User: How does this nanobody sit on its target, a MarR family winged helix-turn-helix transcriptional regulator from Companilactobacillus?

Target: MDADKINEVREFNRFYTRTLQLTNKYHLGTGLTVLESRLLLEIYENKLQTANELVALLDIDKGYLSRVLKSLVKRGYIEQTIDNADKRSKLLTLTVLGHNTLNTINKRADQQVDQLFKGLSDQEINQVISAMDFIQNKVNLD

Starting nanobody: DVQLVESGGGLVQPGGSLRLSCAASESIASWNVAAWYRQGPGEQRELVAVINSRGRPNYADSVKGRFTISRDNAKNMVYLLMSNLRPEDTAVYYCNRIDGSPWGQGTQVTVSS

Predicted starting complex, target first:
């Protein structure tokens, strides 16, 4: 890959990271970090129920994840319960507060997407989505 | 579209009990999280209880220890057992899945002496 194309891709990556506000301390104006918000999303949407599943999915340090999960429990966003089928394992679930916070995150994320592509025609939006699908298929990171 | 029919509300004295039922027109086995909401006069609808697909419940602080949510996937039913009712529990109660639409008509619970 020649240097000009590398620079173009890296330039886009810096632009898009800033546009998605991924460097902000708190995600989407909530009291949660990006990682904390991602954990709520993964526990709910992908039904990830254990810390080990989250470590495998997110490829992060297990000790660090453990500390973040304990913080989310203490702050009332998630609960850990003993799995009756495997008492070594703790199951993660969202609380009422966790669900309300995730709903706020999802609504603000939808607004962010809507604002980002404001003024595009349906054809232009479809072209953007097709390019994103092409990247996901070729990069093979999902 | 899914149809939701809430029932079991009524007029009850403080300290009383009611059992609310929610019948869904679709299989609730696919519902990740089933929920009860309530809306008081002039208030926004608020989430009061959730129960996930594995049967793990969680409650808003205002109803903890007094309310019990359950689900029966075989009967397509969600329930809310309410005990030790207080005047502030007066509301229209709705069931749904989390992020679900549309809403049923709800069932009125009125707690007064």
């Amino acid at each position: 890959m020649d240097a000009d194309k590398i620079n173009e891709v890296r330039e886009f990556n810096r632009f898009y990271t800033r546009t998605l506000q991924l460097t902000n301390k708190y995600h989407l104006g909530t009291g949660l970090t990006v990682l904390e918000s991602r954990l709520l999303l993964e526990i709910y949407e992908n039904k990830l129920q254990t810390a080990n599943e989250l470590v495998a999915l997110l490829d992060i340090d297990k000790g660090y994840l453990s500390r973040v999960l304990k913080s989310l429990v203490k702050r009332g966003y998630i609960e850990q319960t003993i799995d009756n089928a495997d008492k070594r394992s703790k199951l993660l679930t969202l609380t009422v507060l966790g669900h309300n916070t995730l709903n706020t995150i999802n609504k603000r994320a939808d607004q962010q997407v809507d604002q980002l592509f404001k003024g595009l025609s349906d054809q232009e939006i479809n072209q953007v989505i097709s390019a994103m699908d092409f990247i996901q298929n070729k990069v093979n990171l999902d | 579209d899914v149809q939701l029919v809430e029932s079991g509300g009524g007029l009850v004295q403080p300290g009383g009990s009611l059992r609310l039922s929610c019948a869904a027109s679709e299989s609730i086995a696919s519902w990740n999280v089933a929920a009860w909401y309530r809306q008081g006069p002039g208030e926004q609808r608020e989430l009061v209880a959730v129960i996930n697909s594995r049967g793990r419940p969680n409650y808003a602080d205002s109803v903890k220890g007094r309310f019990t949510i359950s689900r029966d996937n075989a009967k397509n039913m969600v329930y809310l057992l309410m005990s030790n009712l207080r005047p502030e529990d007066t509301a229209v109660y709705y069931c749904n899945r989390i992020d679900g639409s549309p809403w049923g008509q709800g069932t009125q619970v009125t707690v007064s002496s």

Reply: Numbering each chain sequentially, with no antibody scheme, binder Asn32, Val33 and Ile98 gather around target Tyr44, and the latter two also meet target His99. Binder Leu47 and Val50 lie against the target helix carrying Val96, His99 and Asn100. Binder Asn58 and Arg54 reach the neighboring strands and loops. All structures and outcomes here are computed, with no experiments behind them.

User: What does the first trial, V33A in CDR1 with Y59D in CDR2, do?

Reply: The pair is predicted to weaken binding, so the start remains the running best. Alanine shortens the side chain resting on target Tyr44 and His99, while aspartate puts a charge where binder Tyr59 grazes target Val96. No reliable pose emerges, and either swap could be responsible.

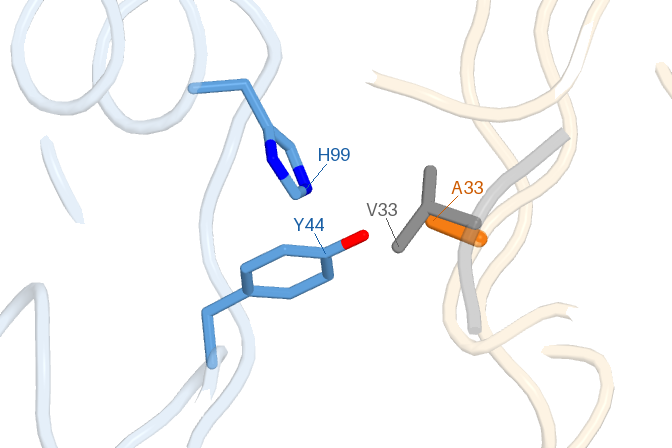
V33A beside target Tyr44 and His99, with the old side chain gray, the new one orange and target residues blue. In every panel, a dashed line is a polar contact in that particular model; a bond that most other predictions lack is treated as absent in the text.

User: And Y59M with D99K in CDR3?

Reply: These are expected to hurt and are dropped. Binder Tyr59 only brushes target Val96, as binder Asp99 does target Tyr44 and Asn103. With the variant's placement uncertain, such faint contacts don't explain the loss.

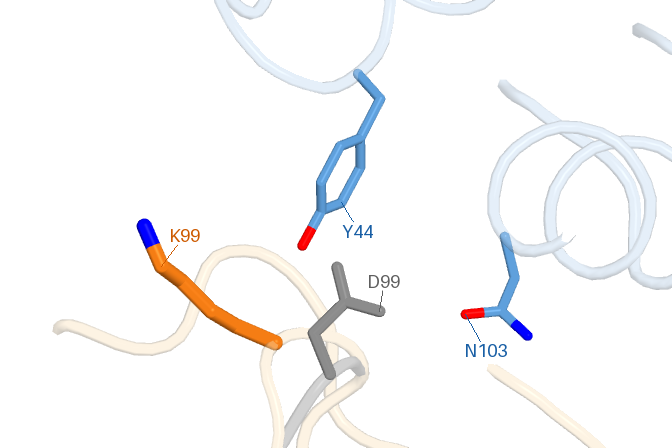
D99K overlaid on the earlier pose, near target Tyr44 and Asn103.

User: What about R54G in CDR2 with S101E in CDR3?

Reply: This pair comes out ahead in the prediction and becomes the running best. Glycine gives up arginine's hydrogen bond to target Gln49, salt bridge to target Asp83 and packing against target Gln49 and Leu91. Binder position 101 has no lasting contact before or after. The contacts don't account for the gain, but evidently the arginine is dispensable.

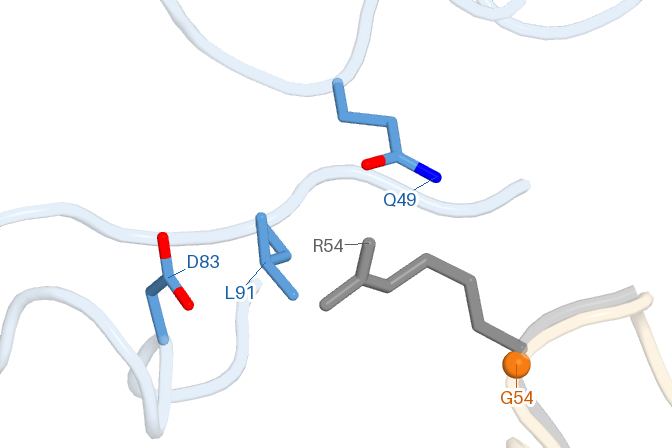
R54G with target Gln49, Asp83 and Leu91.

User: How does V50F in CDR2 fare?

Reply: It is predicted to diminish binding sharply and is discarded. Binder Val50 nestles against target Val96 and His99, whereas the phenylalanine variant finds no convincing fit. The ring is probably too large for that spot.

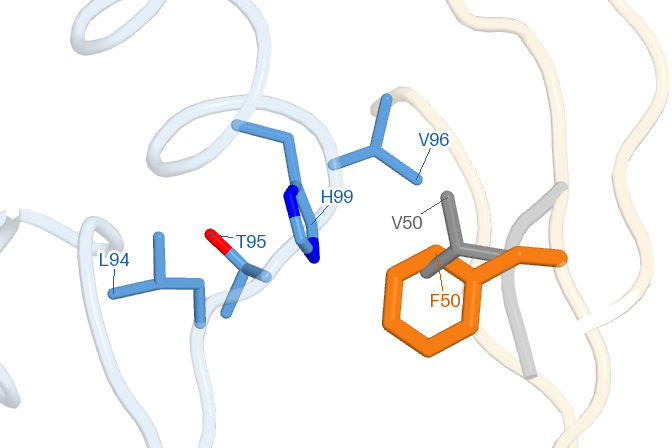
V50F with target Leu94, Thr95, Val96 and His99.

User: What happens with R56L and N58R, both in CDR2?

Reply: They come out far behind in the prediction, and neither is kept. Binder Arg56 leans on target Thr81. Binder Asn58 hydrogen-bonds to target Glu79 and the backbone of target Val96, while resting against target Thr95. The variant has no dependable pose, perhaps because a long arginine cannot reproduce the short amide's geometry.

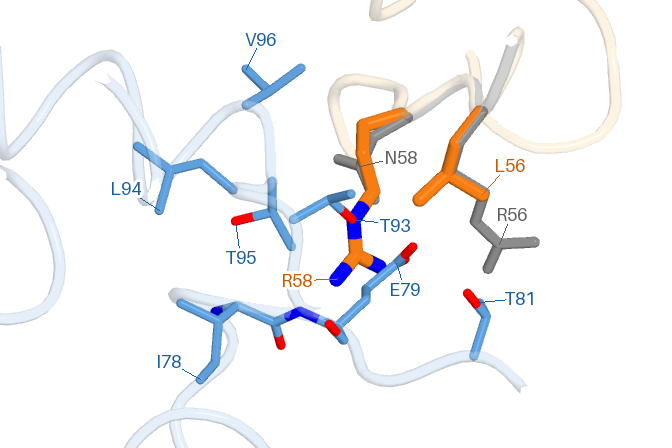
N58R and R56L overlaid on the earlier pose, near target Glu79, Thr81, Thr95 and Val96.

User: And N58L with Y59P?

Reply: Binding is predicted to weaken greatly, so the running best stands. Leucine is close to asparagine in size, but its side chain cannot hydrogen-bond to target Glu79 or Val96. Proline may also distort the binder's backbone. Without a trustworthy pose, both remain inferences.

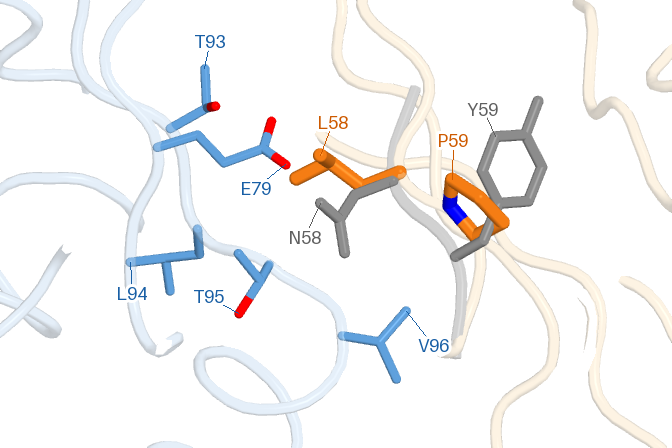
N58L and Y59P overlaid on the earlier pose, near target Glu79, Thr95 and Val96.

User: What does G55E in CDR2 do?

Reply: It is expected to help and joins the running best. Neither glycine nor glutamate holds a steady contact with the target here. An effect on loop shape or charge is possible, but the contacts offer no explanation.

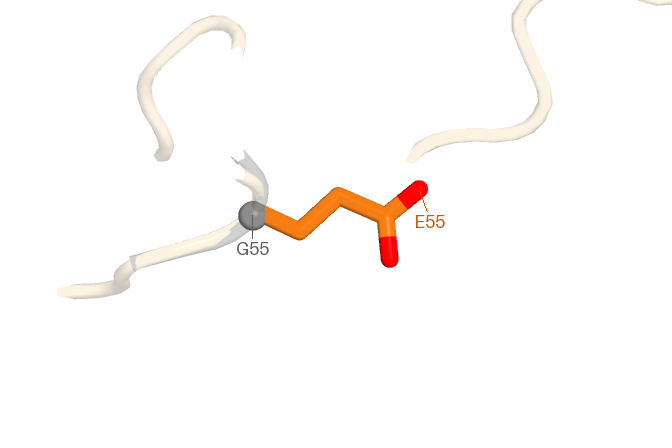
G55E, with no target residue near enough to draw.

User: How about N52V with N58I, in the same loop?

Reply: This trial is expected to hurt badly and is set aside. Binder Asn52 only skims target Thr93, while isoleucine at 58 removes the amide suited to target Glu79 and the Val96 backbone. The variant cannot be placed with confidence, and the two effects cannot be separated.

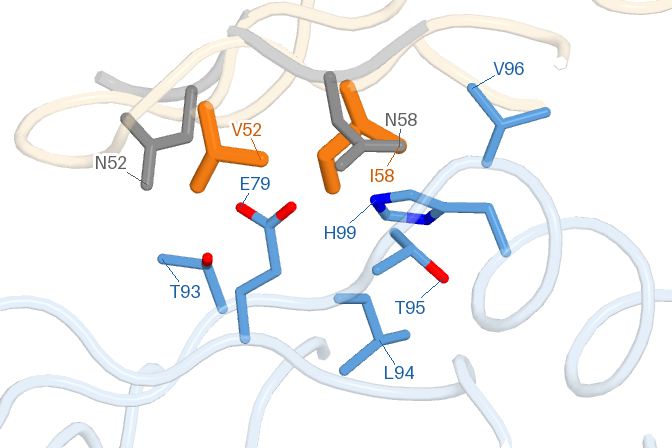
N58I and N52V overlaid on the earlier pose, near target Glu79, Thr93 and Val96.

User: And V50M with P57R, also in CDR2?

Reply: The prediction puts them far behind the running best, which stays. Methionine still meets target Val96 and His99 and adds Thr95, while arginine loses proline's light touch on target Glu79. The nanobody shifts, gaining a backbone hydrogen bond from its Leu47 to target Asn100. However, binder Asn32 loses its bond to target Tyr44 and its contact with Lys47, and binder Val33 leaves that tyrosine. Extra bulk at 50 may lever CDR1 away.

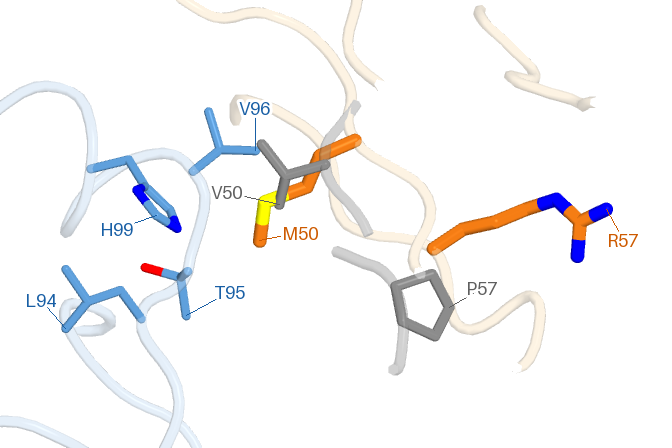
V50M and P57R with target Thr95, Val96 and His99.

User: What about V50G with I98V in CDR3?

Reply: They are predicted to diminish binding severely and are not carried forward. Both trim nonpolar side chains that meet target His99, with binder Val50 also covering target Val96 and binder Ile98 target Tyr44. No clear pose results, plausibly because the patch is left underfilled.

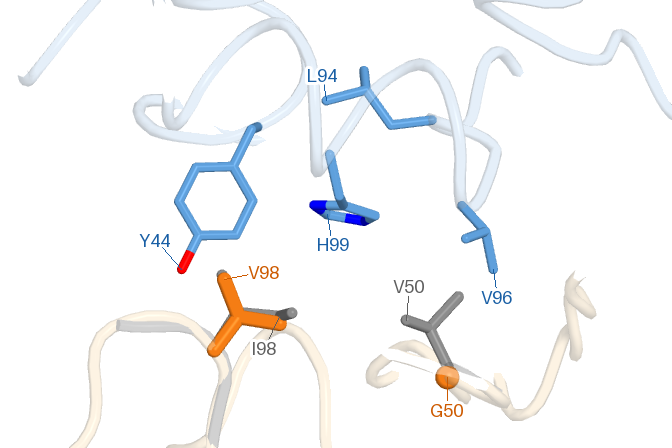
I98V and V50G overlaid on the earlier pose, near target Tyr44, Val96 and His99.

User: What does N58T do alone?

Reply: It is predicted to weaken binding greatly and is rejected. The variant has no reliable placement, and here position 58 alone is responsible. Threonine is polar, but its short, branched side chain probably cannot bridge target Glu79 and the Val96 backbone.

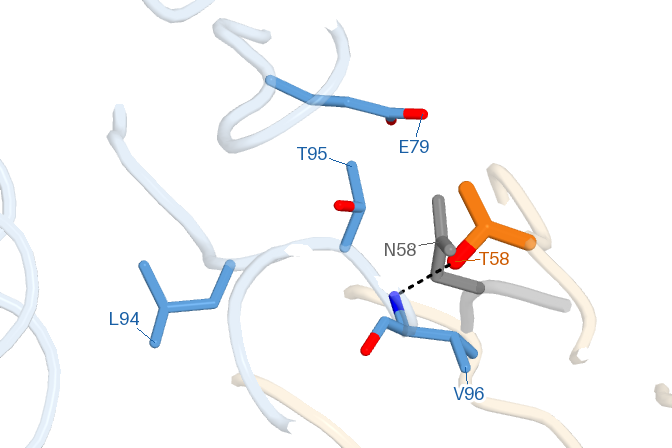
N58T with target Glu79, Leu94, Thr95 and Val96.

User: And N32L in CDR1?

Reply: That swap is expected to hurt considerably, so asparagine stays. Leucine still lies against target Lys47, but loses both the hydrogen bond to the backbone of target Tyr44 and the packing on that residue. A similar size apparently cannot substitute for the amide.

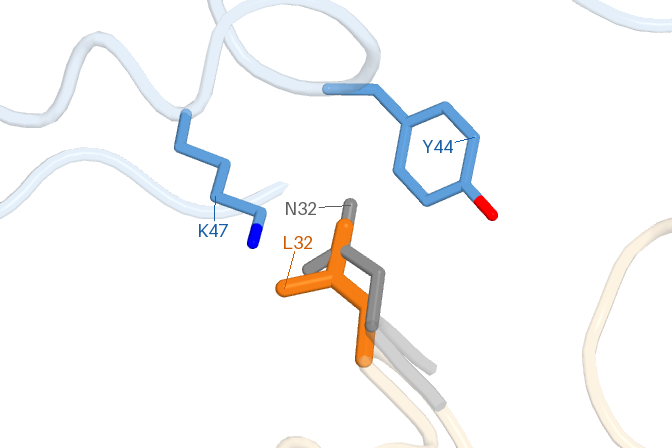
N32L with target Tyr44 and Lys47.

User: What if N32L comes with N58S?

Reply: The pair comes out behind in the prediction, though by less than N32L alone, and is dropped. Serine keeps the contact with target Thr95 and the bond to the Val96 backbone, but loses Glu79. In a shifted pose, binder Leu32 moves to target Gln49 and Thr93, and binder Val33 leaves target Tyr44 and His99. New links may partly compensate, including a salt bridge from binder Arg56 to target Glu79.

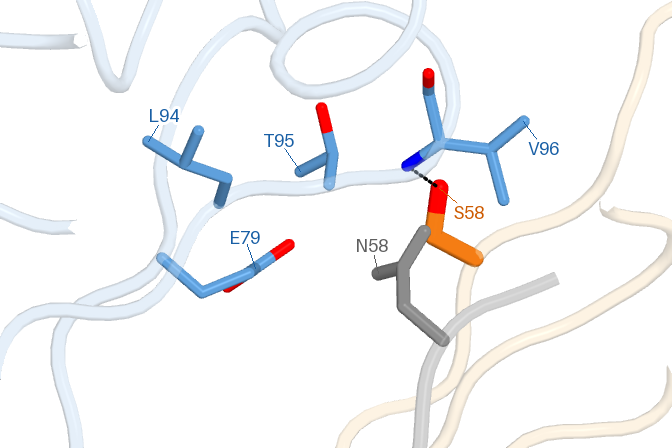
N58S with target Glu79, Leu94, Thr95 and Val96.

User: How does I98L fare?

Reply: It is predicted to diminish binding, leaving the running best unchanged. Leucine touches target Tyr44 and His99 as isoleucine does, but binder Val33 loses its contact with that histidine. Moving the branch point may disturb how these neighbors fit together.

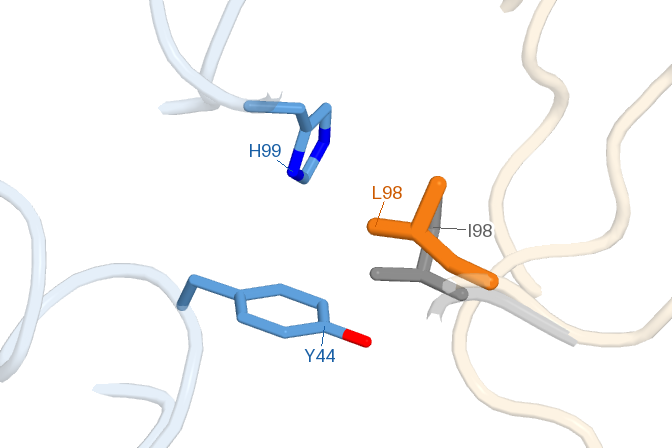
I98L with target Tyr44 and His99.

User: And V33I?

Reply: It falls far behind in the prediction and is not kept. Binder Val33 fits against target Tyr44 and His99, and with just one more carbon no credible pose appears. That suggests very little spare room.

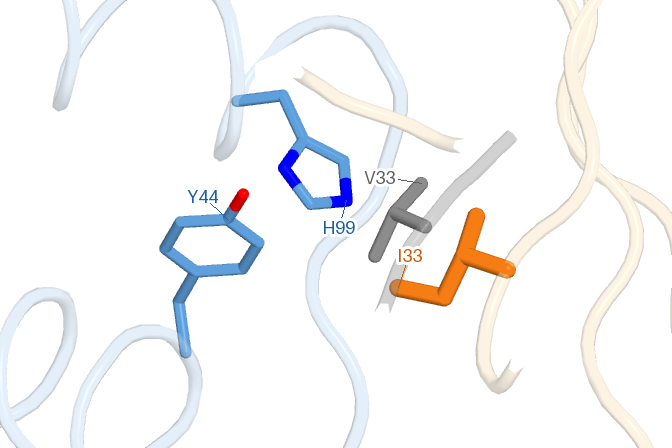
V33I with target Tyr44 and His99.

User: What does N32Y do?

Reply: Tyrosine is expected to hurt, so the running best holds. It preserves packing against target Tyr44 and Lys47, which may be why it costs less than leucine. Both replacements lose the hydrogen bond to the target's backbone, suggesting that this bond matters.

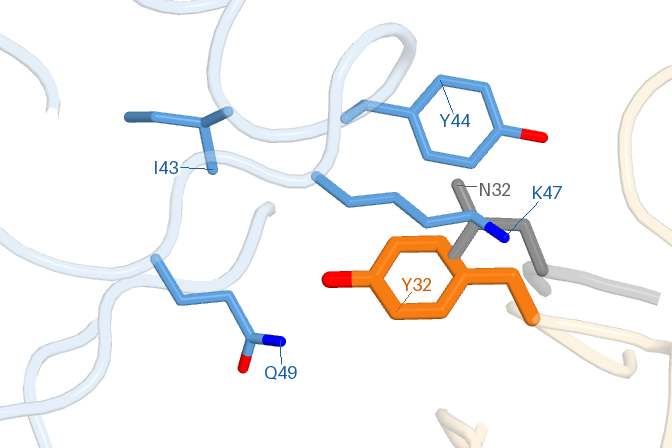
N32Y with target Ile43, Tyr44, Lys47 and Gln49.

User: What about G54P with R56V in CDR2?

Reply: Together they are predicted to boost binding and become the running best. Proline rests against target Leu91, where glycine has no stable contact, and valine meets target Thr93 in place of arginine's contact with Thr81. Binder Asn52 now also packs against target Thr93 and hydrogen-bonds to target His99 and the Leu94 backbone. A stiffer, better-seated loop is a plausible reason, though neither swap can be credited alone.

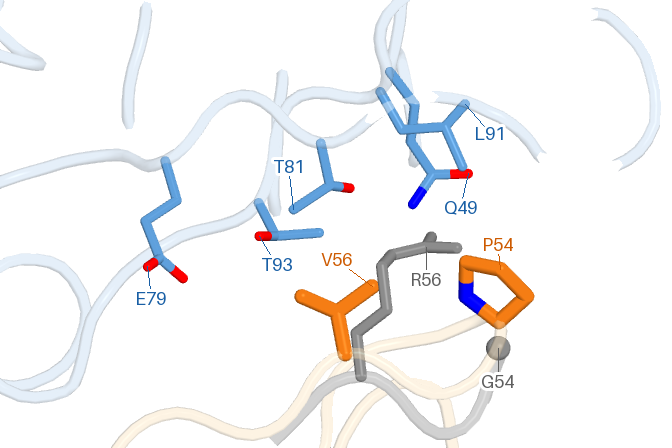
R56V and G54P with target Thr81, Leu91 and Thr93.

User: Which design is best overall?

Reply: The one carrying R54P, G55E, R56V and S101E relative to the start. It comes out far ahead of the starting design in the prediction, with a moderately confident interface.

Final nanobody: DVQLVESGGGLVQPGGSLRLSCAASESIASWNVAAWYRQGPGEQRELVAVINSPEVPNYADSVKGRFTISRDNAKNMVYLLMSNLRPEDTAVYYCNRIDGEPWGQGTQVTVSS

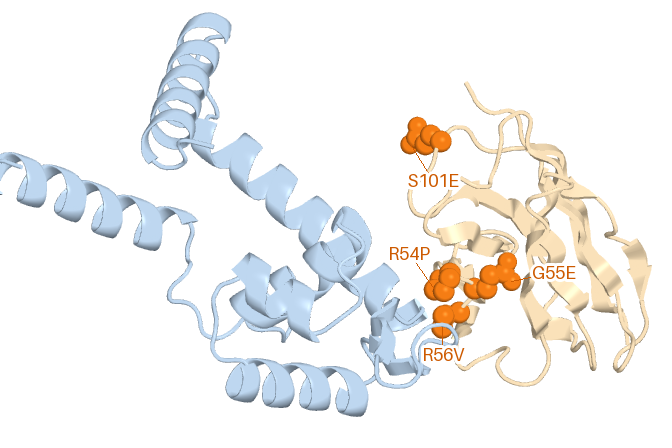
The final complex, with the target pale blue, the binder pale orange and side chains that differ from the start as orange spheres.

User: What does this target want from a binder?

Reply: The predictions favor snug nonpolar side chains on the target's helical patch of Tyr44, Val96, His99 and Asn100, supplied by binder Val33, Leu47, Val50 and Ile98. They also favor short amides around it: binder Asn32 for the backbone of target Tyr44, binder Asn58 for target Glu79 and Val96, and binder Asn52 for target Leu94 and His99. The room to improve appears to lie at binder positions 54 to 56, where compact proline and valine meet target Leu91 and Thr93, with a glutamate between them.

The predictions argue against resizing binder Val33 or Val50, reshaping Ile98, or replacing the amides at 32 and 58, even with side chains of similar size.